# Swapping residues in a minibinder against a DUF6950 protein

Our target was a DUF6950 domain-containing protein from Alphaproteobacteria.

Target sequence: MRACIEKHRTQPFAWGRSDCAMFADCVKAMTGTDPLKGLRGYKTKGGALKKLKRAGYASVAALVEDKFEEIPVAMAGRGDLAYPADVADPLMSPAVIDGANAFSKGPDGFIVVPRSAMARAFRV

Starting binder: MTKEEFVSITVENLIKQKEKSSDEPLSMQATAIFLFKPKVPGVKELDNKEKYEYLGSLSDEELRELVIRIYDYYSQ

Backbone model:
Amino acid sequence: MRACIEKHRTQPFAWGRSDCAMFADCVKAMTGTDPLKGLRGYKTKGGALKKLKRAGYASVAALVEDKFEEIPVAMAGRGDLAYPADVADPLMSPAVIDGANAFSKGPDGFIVVPRSAMARAFRV
Amino acid sequence: MTKEEFVSITVENLIKQKEKSSDEPLSMQATAIFLFKPKVPGVKELDNKEKYEYLGSLSDEELRELVIRIYDYYSQ
Repeated sequence: MRACIEKHRTQPFAWGRSDCAMFADCVKAMTGTDPLKGLRGYKTKGGALKKLKRAGYASVAALVEDKFEEIPVAMAGRGDLAYPADVADPLMSPAVIDGANAFSKGPDGFIVVPRSAMARAFRV
Repeated sequence: MTKEEFVSITVENLIKQKEKSSDEPLSMQATAIFLFKPKVPGVKELDNKEKYEYLGSLSDEELRELVIRIYDYYSQ
């Protein structure tokens, strides 16, 4: 999990290589199962959206809700996934919780947010 | 993660965010700032355009000071 986060921290944002799917790489490293299996292979934002919608998901959040059990955010631990209260971007991926922080990746780069800013959590 | 690392990563991303068109969705980082209402003056039920206007009204130094205040609050 930590090695996965550090890999994405040092890479530039690039759709299909080091992007919003950082959480999926971390989940695969922790569990052996890629939550984005069958949805990879995109090279652009539009390609990512098309893959998501063809799989039946309006957003990454909908995919996360389908594949993971939602838990009380206070019960979330290291490696669990989290979202803030407002999720307007259909491609906003969840953050991965690690200690006092939650880590994600977006178009502007590597993201760190305080864990206490998270409103929803999902058990990995 | 140290305070310096948190502040550096966050400020860098928010400087990039504030330069975008208000048609672009806010990042998780920017979203979290506006969810912390007691530390962002005048922020309540802002729409996306108003949030961009607020960020654009801050100098880089003012943005850094805001991020430091947010970090200090959450590390209590």

The structures and binding changes I describe were all predicted by computation, and none was observed in an experiment.

## Trial 1: E5L/L35F

Once E5L/L35F was in the sequence, predicted affinity was lower. In the starting binder, E5 in helix 1 formed a salt bridge with target R9, and L35 in helix 2 rested against target P84 and A85. The variant had no reliable bound structure. Either the lost charge or the bulkier ring could have been responsible, and the starting design remained the current lead.

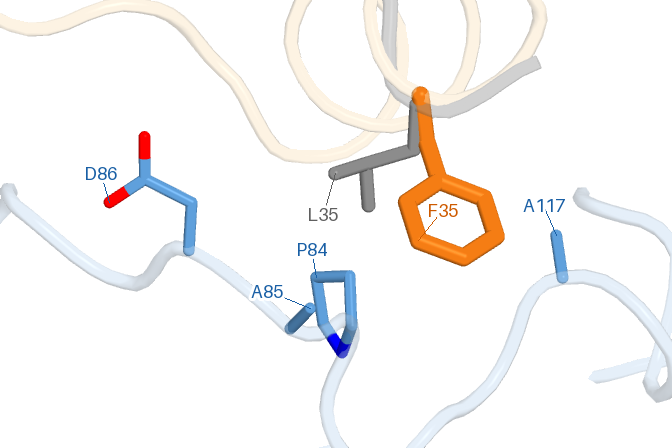
L35F is shown with the old side chain in gray, the new one in orange, and target P84, A85, D86 and A117 in blue. Only one of the repeated predictions is pictured each time, with dashes for its possible hydrogen bonds; the discussion ignores those that don't recur across predictions.

## Trial 2: Y74L

The modelled interface after Y74L was plausibly less stable. Binder Y74, in helix 4, had lain against target P114, and the leucine variant could not be placed with confidence. Aromatic rings stack well on proline, so leucine may have been a poorer partner.

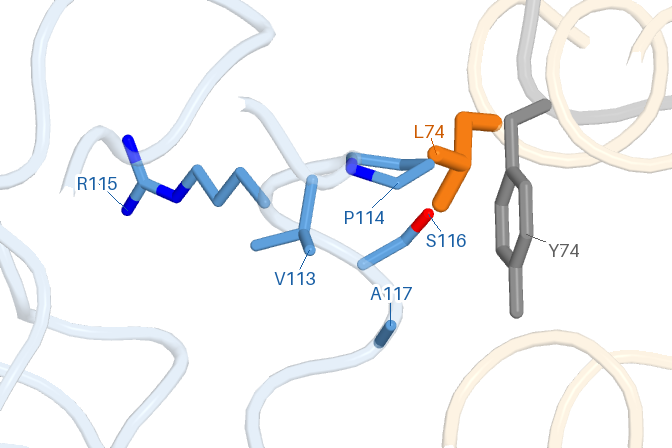
Y74L is overlaid on the earlier design's pose, near target P114, S116 and A117.

## Trial 3: L35E

When L35E was introduced, the predicted complex was tighter. Leucine had offered only nonpolar contact with target P84 and A85. Glutamate still touched A85 and added hydrogen bonds to the backbone of target A85 and D86. Loops often leave backbone NH groups exposed, which probably suited a carboxylate here. This design became the current lead.

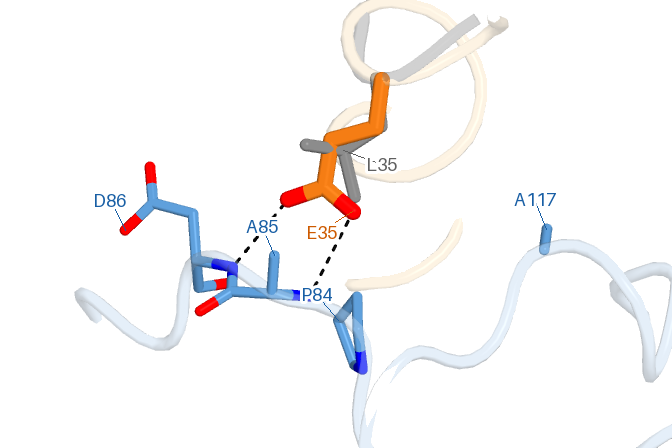
L35E is shown beside target P84, A85, D86 and A117.

## Trial 4: L26Q

Relative to the current lead, L26Q seemed in the prediction to strongly disfavor complex formation. L26, in the binder loop before helix 2, had only grazed target M92, and the variant gave no trustworthy pose. So faint a contact hardly explained the loss, though leucine may have helped shape the loop.

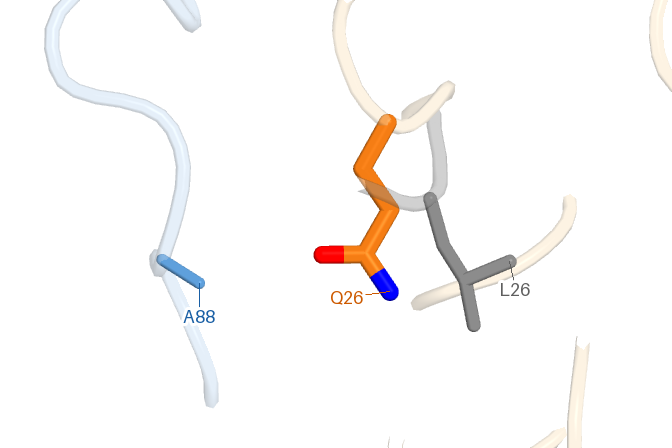
L26Q appears with target A88.

## Trial 5: M1E

Within the binder, M1E decreased the computed affinity. The N-terminal methionine had nestled against target F103 and V112. Where glutamate would sit was uncertain, but a charge presumably suited that greasy patch poorly.

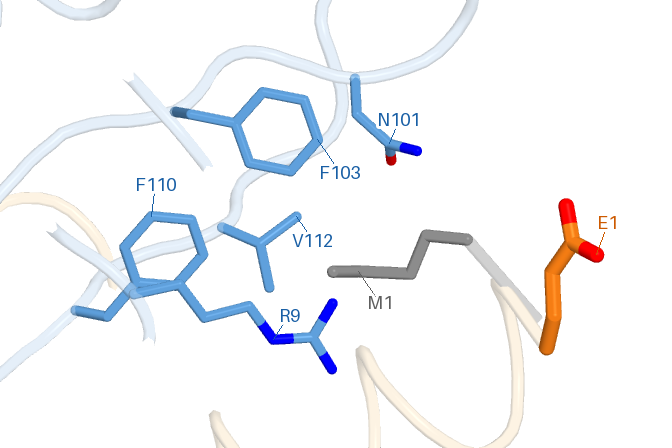
M1E is overlaid on the earlier design's pose, near target R9, F103, F110 and V112.

## Trial 6: N13Q

With N13Q in the sequence, expected affinity was essentially unchanged. N13, in binder helix 1, hydrogen-bonded to the backbone of target F110. The longer glutamine kept that bond, reached the backbone of target D108 and G109, and leaned on D108. Why no gain? Perhaps ordering a more flexible side chain offset the new bonds. The current lead kept asparagine.

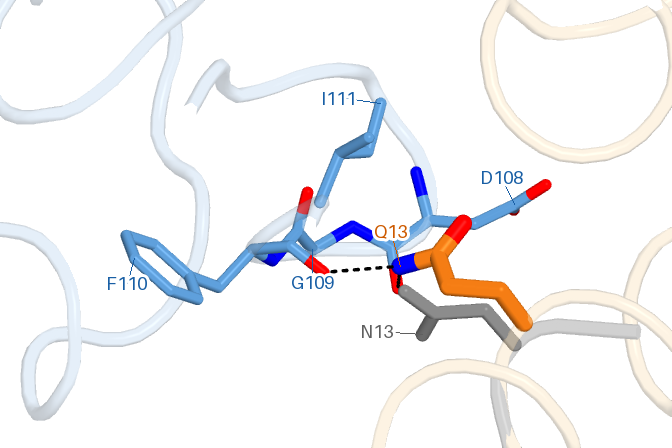
N13Q is shown beside target D108, G109, F110 and I111.

## Trial 7: M28Y

After M28Y, the interface was predicted to be far less stable. M28, in binder helix 2, had been surrounded by target P84, M92, P94, A95, S104 and V113. No convincing complex emerged with tyrosine. My reading is that flexible methionine fitted a largely nonpolar pocket that could not take a rigid ring with a polar tip.

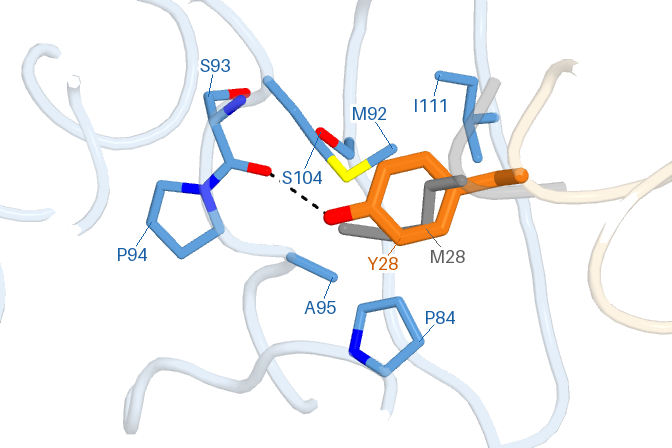
M28Y is shown among target P84, M92, P94, A95, S104 and I111.

## Trial 8: F6V

When F6V was introduced, the modelled complex was about as tight as before. F6, in binder helix 1, had covered target V112, V113 and P114, whereas valine reached only V112. Elsewhere, binder M28 picked up target M118, and the backbone of binder Y74 hydrogen-bonded to target S116, possibly compensating. The swap was not carried forward.

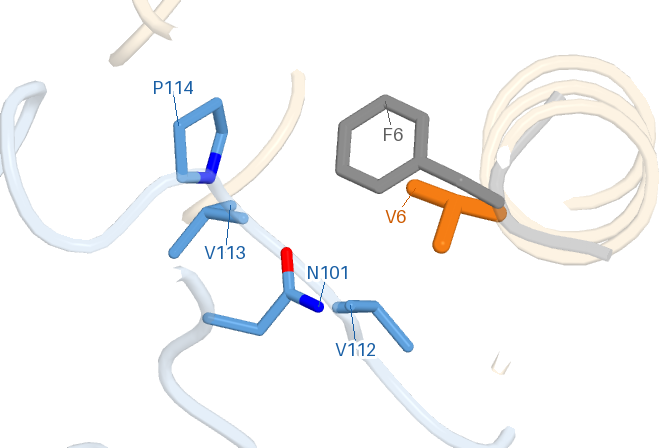
F6V appears with target N101, V112, V113 and P114.

## Trial 9: I70Y

Compared with the current lead, I70Y seemed to favor complex formation in the prediction. I70, in binder helix 4, had made no lasting contact, but tyrosine reached target P114, plausibly giving that proline another aromatic partner. Binder N13 also settled against target D108, and the backbone of binder Y74 bonded to target S116. I70Y joined L35E in the current lead.

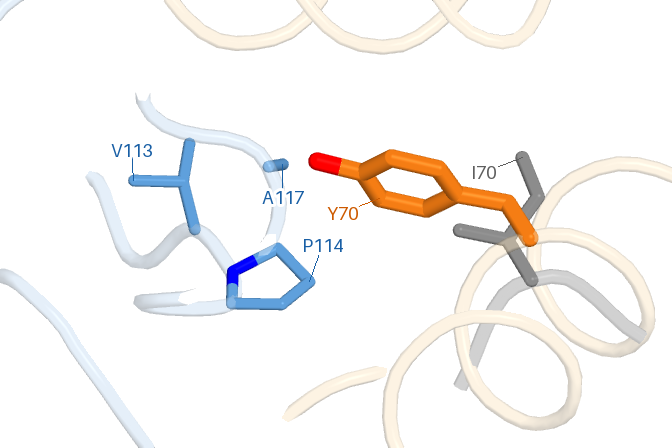
I70Y is shown beside target V113, P114 and A117.

## Trial 10: R69E

The R69E swap sharply decreased the binder's predicted affinity. R69, in helix 4, had no persistent contact with the target, and the variant had no dependable pose, so contacts did not explain this. Reversing the charge may have disturbed the binder's own fold.

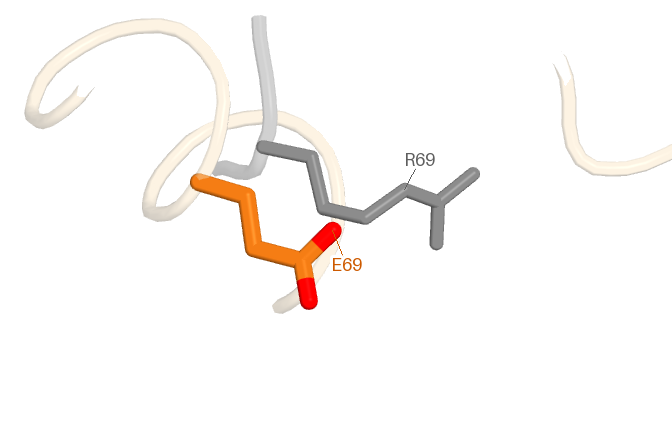
R69E is shown with no target residue near enough to draw.

## Trial 11: P25G/L26E

Once P25G/L26E was in place, computed affinity was much lower. In the binder loop, P25 had rested on target D89 while L26 brushed target M92, and the variant's placement was unresolved. Glycine could have loosened the loop, or glutamate could have been repelled by target D86 and D89. This trial could not separate the two.

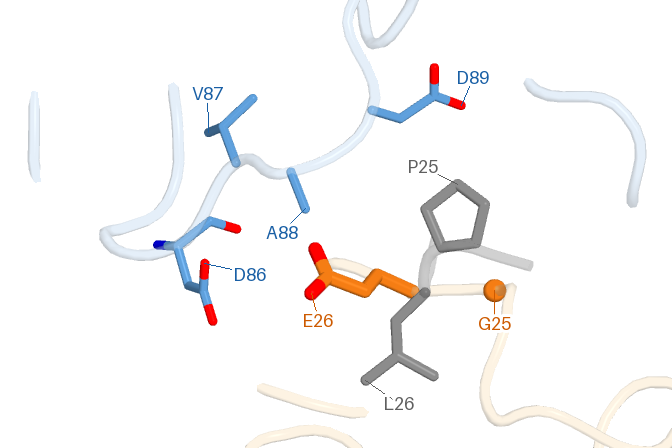
P25G/L26E appears with target D86, V87, A88 and D89.

## Trial 12: F6L

The predicted interface after F6L was plausibly less stable. Leucine kept target V112 and reached N101, but gave up V113 and P114. Binder Y71 gained contact with target P114 and a hydrogen bond to the V112 backbone, while binder M1 lost target V112 and binder N13 lost target D108.

Remember that the smaller valine had been tolerated, so size alone was no explanation. Leucine's shape may have mattered, or the arrival of Y70 in the meantime.

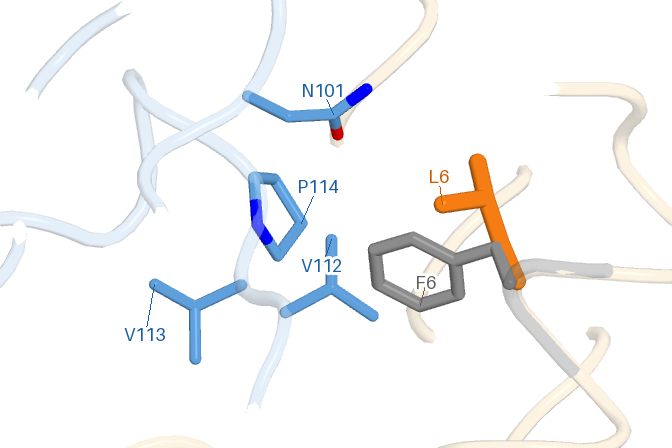
F6L is shown beside target N101, V112, V113 and P114.

## Trial 13: P25D

When P25D was introduced, the predicted complex was far weaker. The binder's proline had touched target D89, and the variant found no credible pose. Aspartate may have been repelled by D89, although both variants lacking this proline fared badly, which also suggested a need for loop rigidity.

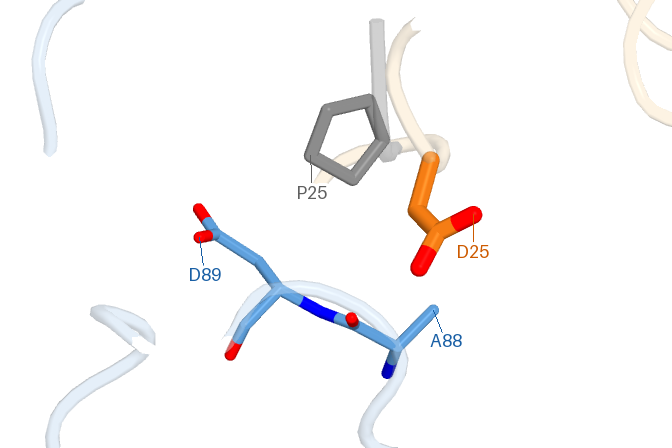
P25D is overlaid on the earlier design's pose, near target A88 and D89.

## Trial 14: S27L

Relative to the current lead, S27L was predicted to heavily disfavor complex formation. Binder S27 had only skimmed target M92, and the leucine variant could not be positioned reliably, so the contacts told us little. Serine just ahead of a helix often caps it, and leucine could not have done that for helix 2.

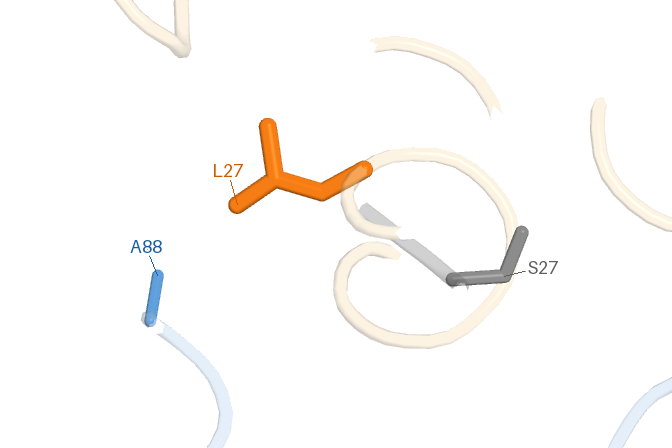
S27L is overlaid on the earlier design's pose, near target A88.

## Trial 15: K18R/P38A

Within the binder, K18R/P38A greatly increased the predicted affinity. Neither position 18 in helix 1 nor position 38 in helix 2 held a steady target contact, before or after. Binder F6 gained target N101 and binder N13 lost target D108, which scarcely accounted for the gain.

Replacing a helical proline with alanine may have steadied the fold, but arginine also favors helices, and neither swap was tried alone. Both entered the current lead.

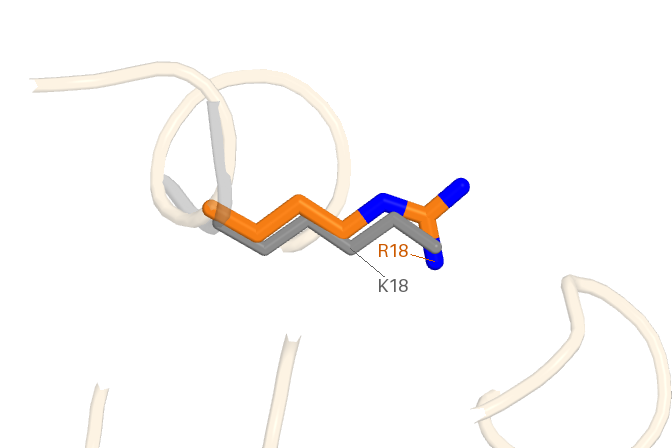
K18R is shown with no target residue near enough to draw.

## Trial 16: A32N

Once A32N was in the sequence, expected affinity was lower. A32, in binder helix 2, had no consistent target contact at this stage. Asparagine hydrogen-bonded to the backbone of target A117, but binder F6 lost target N101 and binder E35 lost target P84. The larger, polar side chain may have nudged the interface out of position.

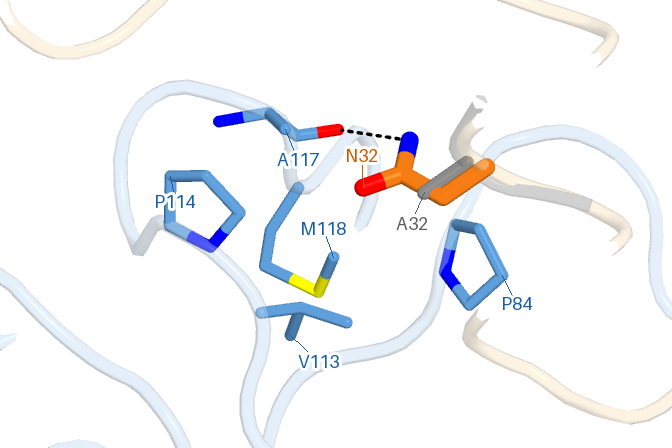
A32N is shown among target P84, V113, P114, A117 and M118.

## The design with K18R/L35E/P38A/I70Y

The best design overall came from trial 15. It carried K18R/L35E/P38A/I70Y, had a confidently modelled interface, and was predicted to bind far better than the start.

Final binder: MTKEEFVSITVENLIKQREKSSDEPLSMQATAIFEFKAKVPGVKELDNKEKYEYLGSLSDEELRELVIRYYDYYSQ

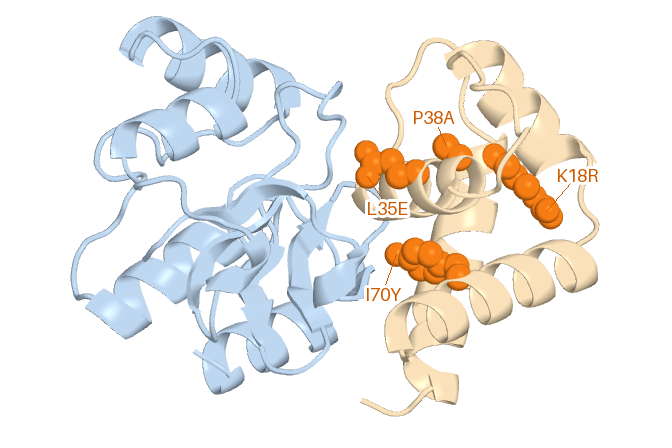
The whole final complex is shown with the target in pale blue, the binder in pale orange, and the K18R/L35E/P38A/I70Y side chains as orange spheres.

## What this target wanted from a binder

So what did the predictions favor? At the center was a flexible, nonpolar M28, in the pocket around target M92, P94 and V113. Binder M1, F6 and I9 covered the hydrophobic strand surface around target V112, and aromatic rings at binder positions 70 and 74 met target P114.

Around that core, the predictions favored polar groups that engaged the target's backbone: binder E35 at A85 and D86, and an amide at binder position 13 at F110. Binder K16 and K20 held target D108, although these lysines, like I9, were never varied. Away from the interface, R18 and A38 were favored as a pair.

The predictions argued against tyrosine at binder position 28, asparagine at 32, leucine at 6 or 74, and glutamate at 1 or 69. Extra hydrogen bonds alone did not guarantee a gain. They also favored leaving the binder's P25, L26 and S27 intact, since every trial in that loop brought a large predicted loss despite its modest contact with the target.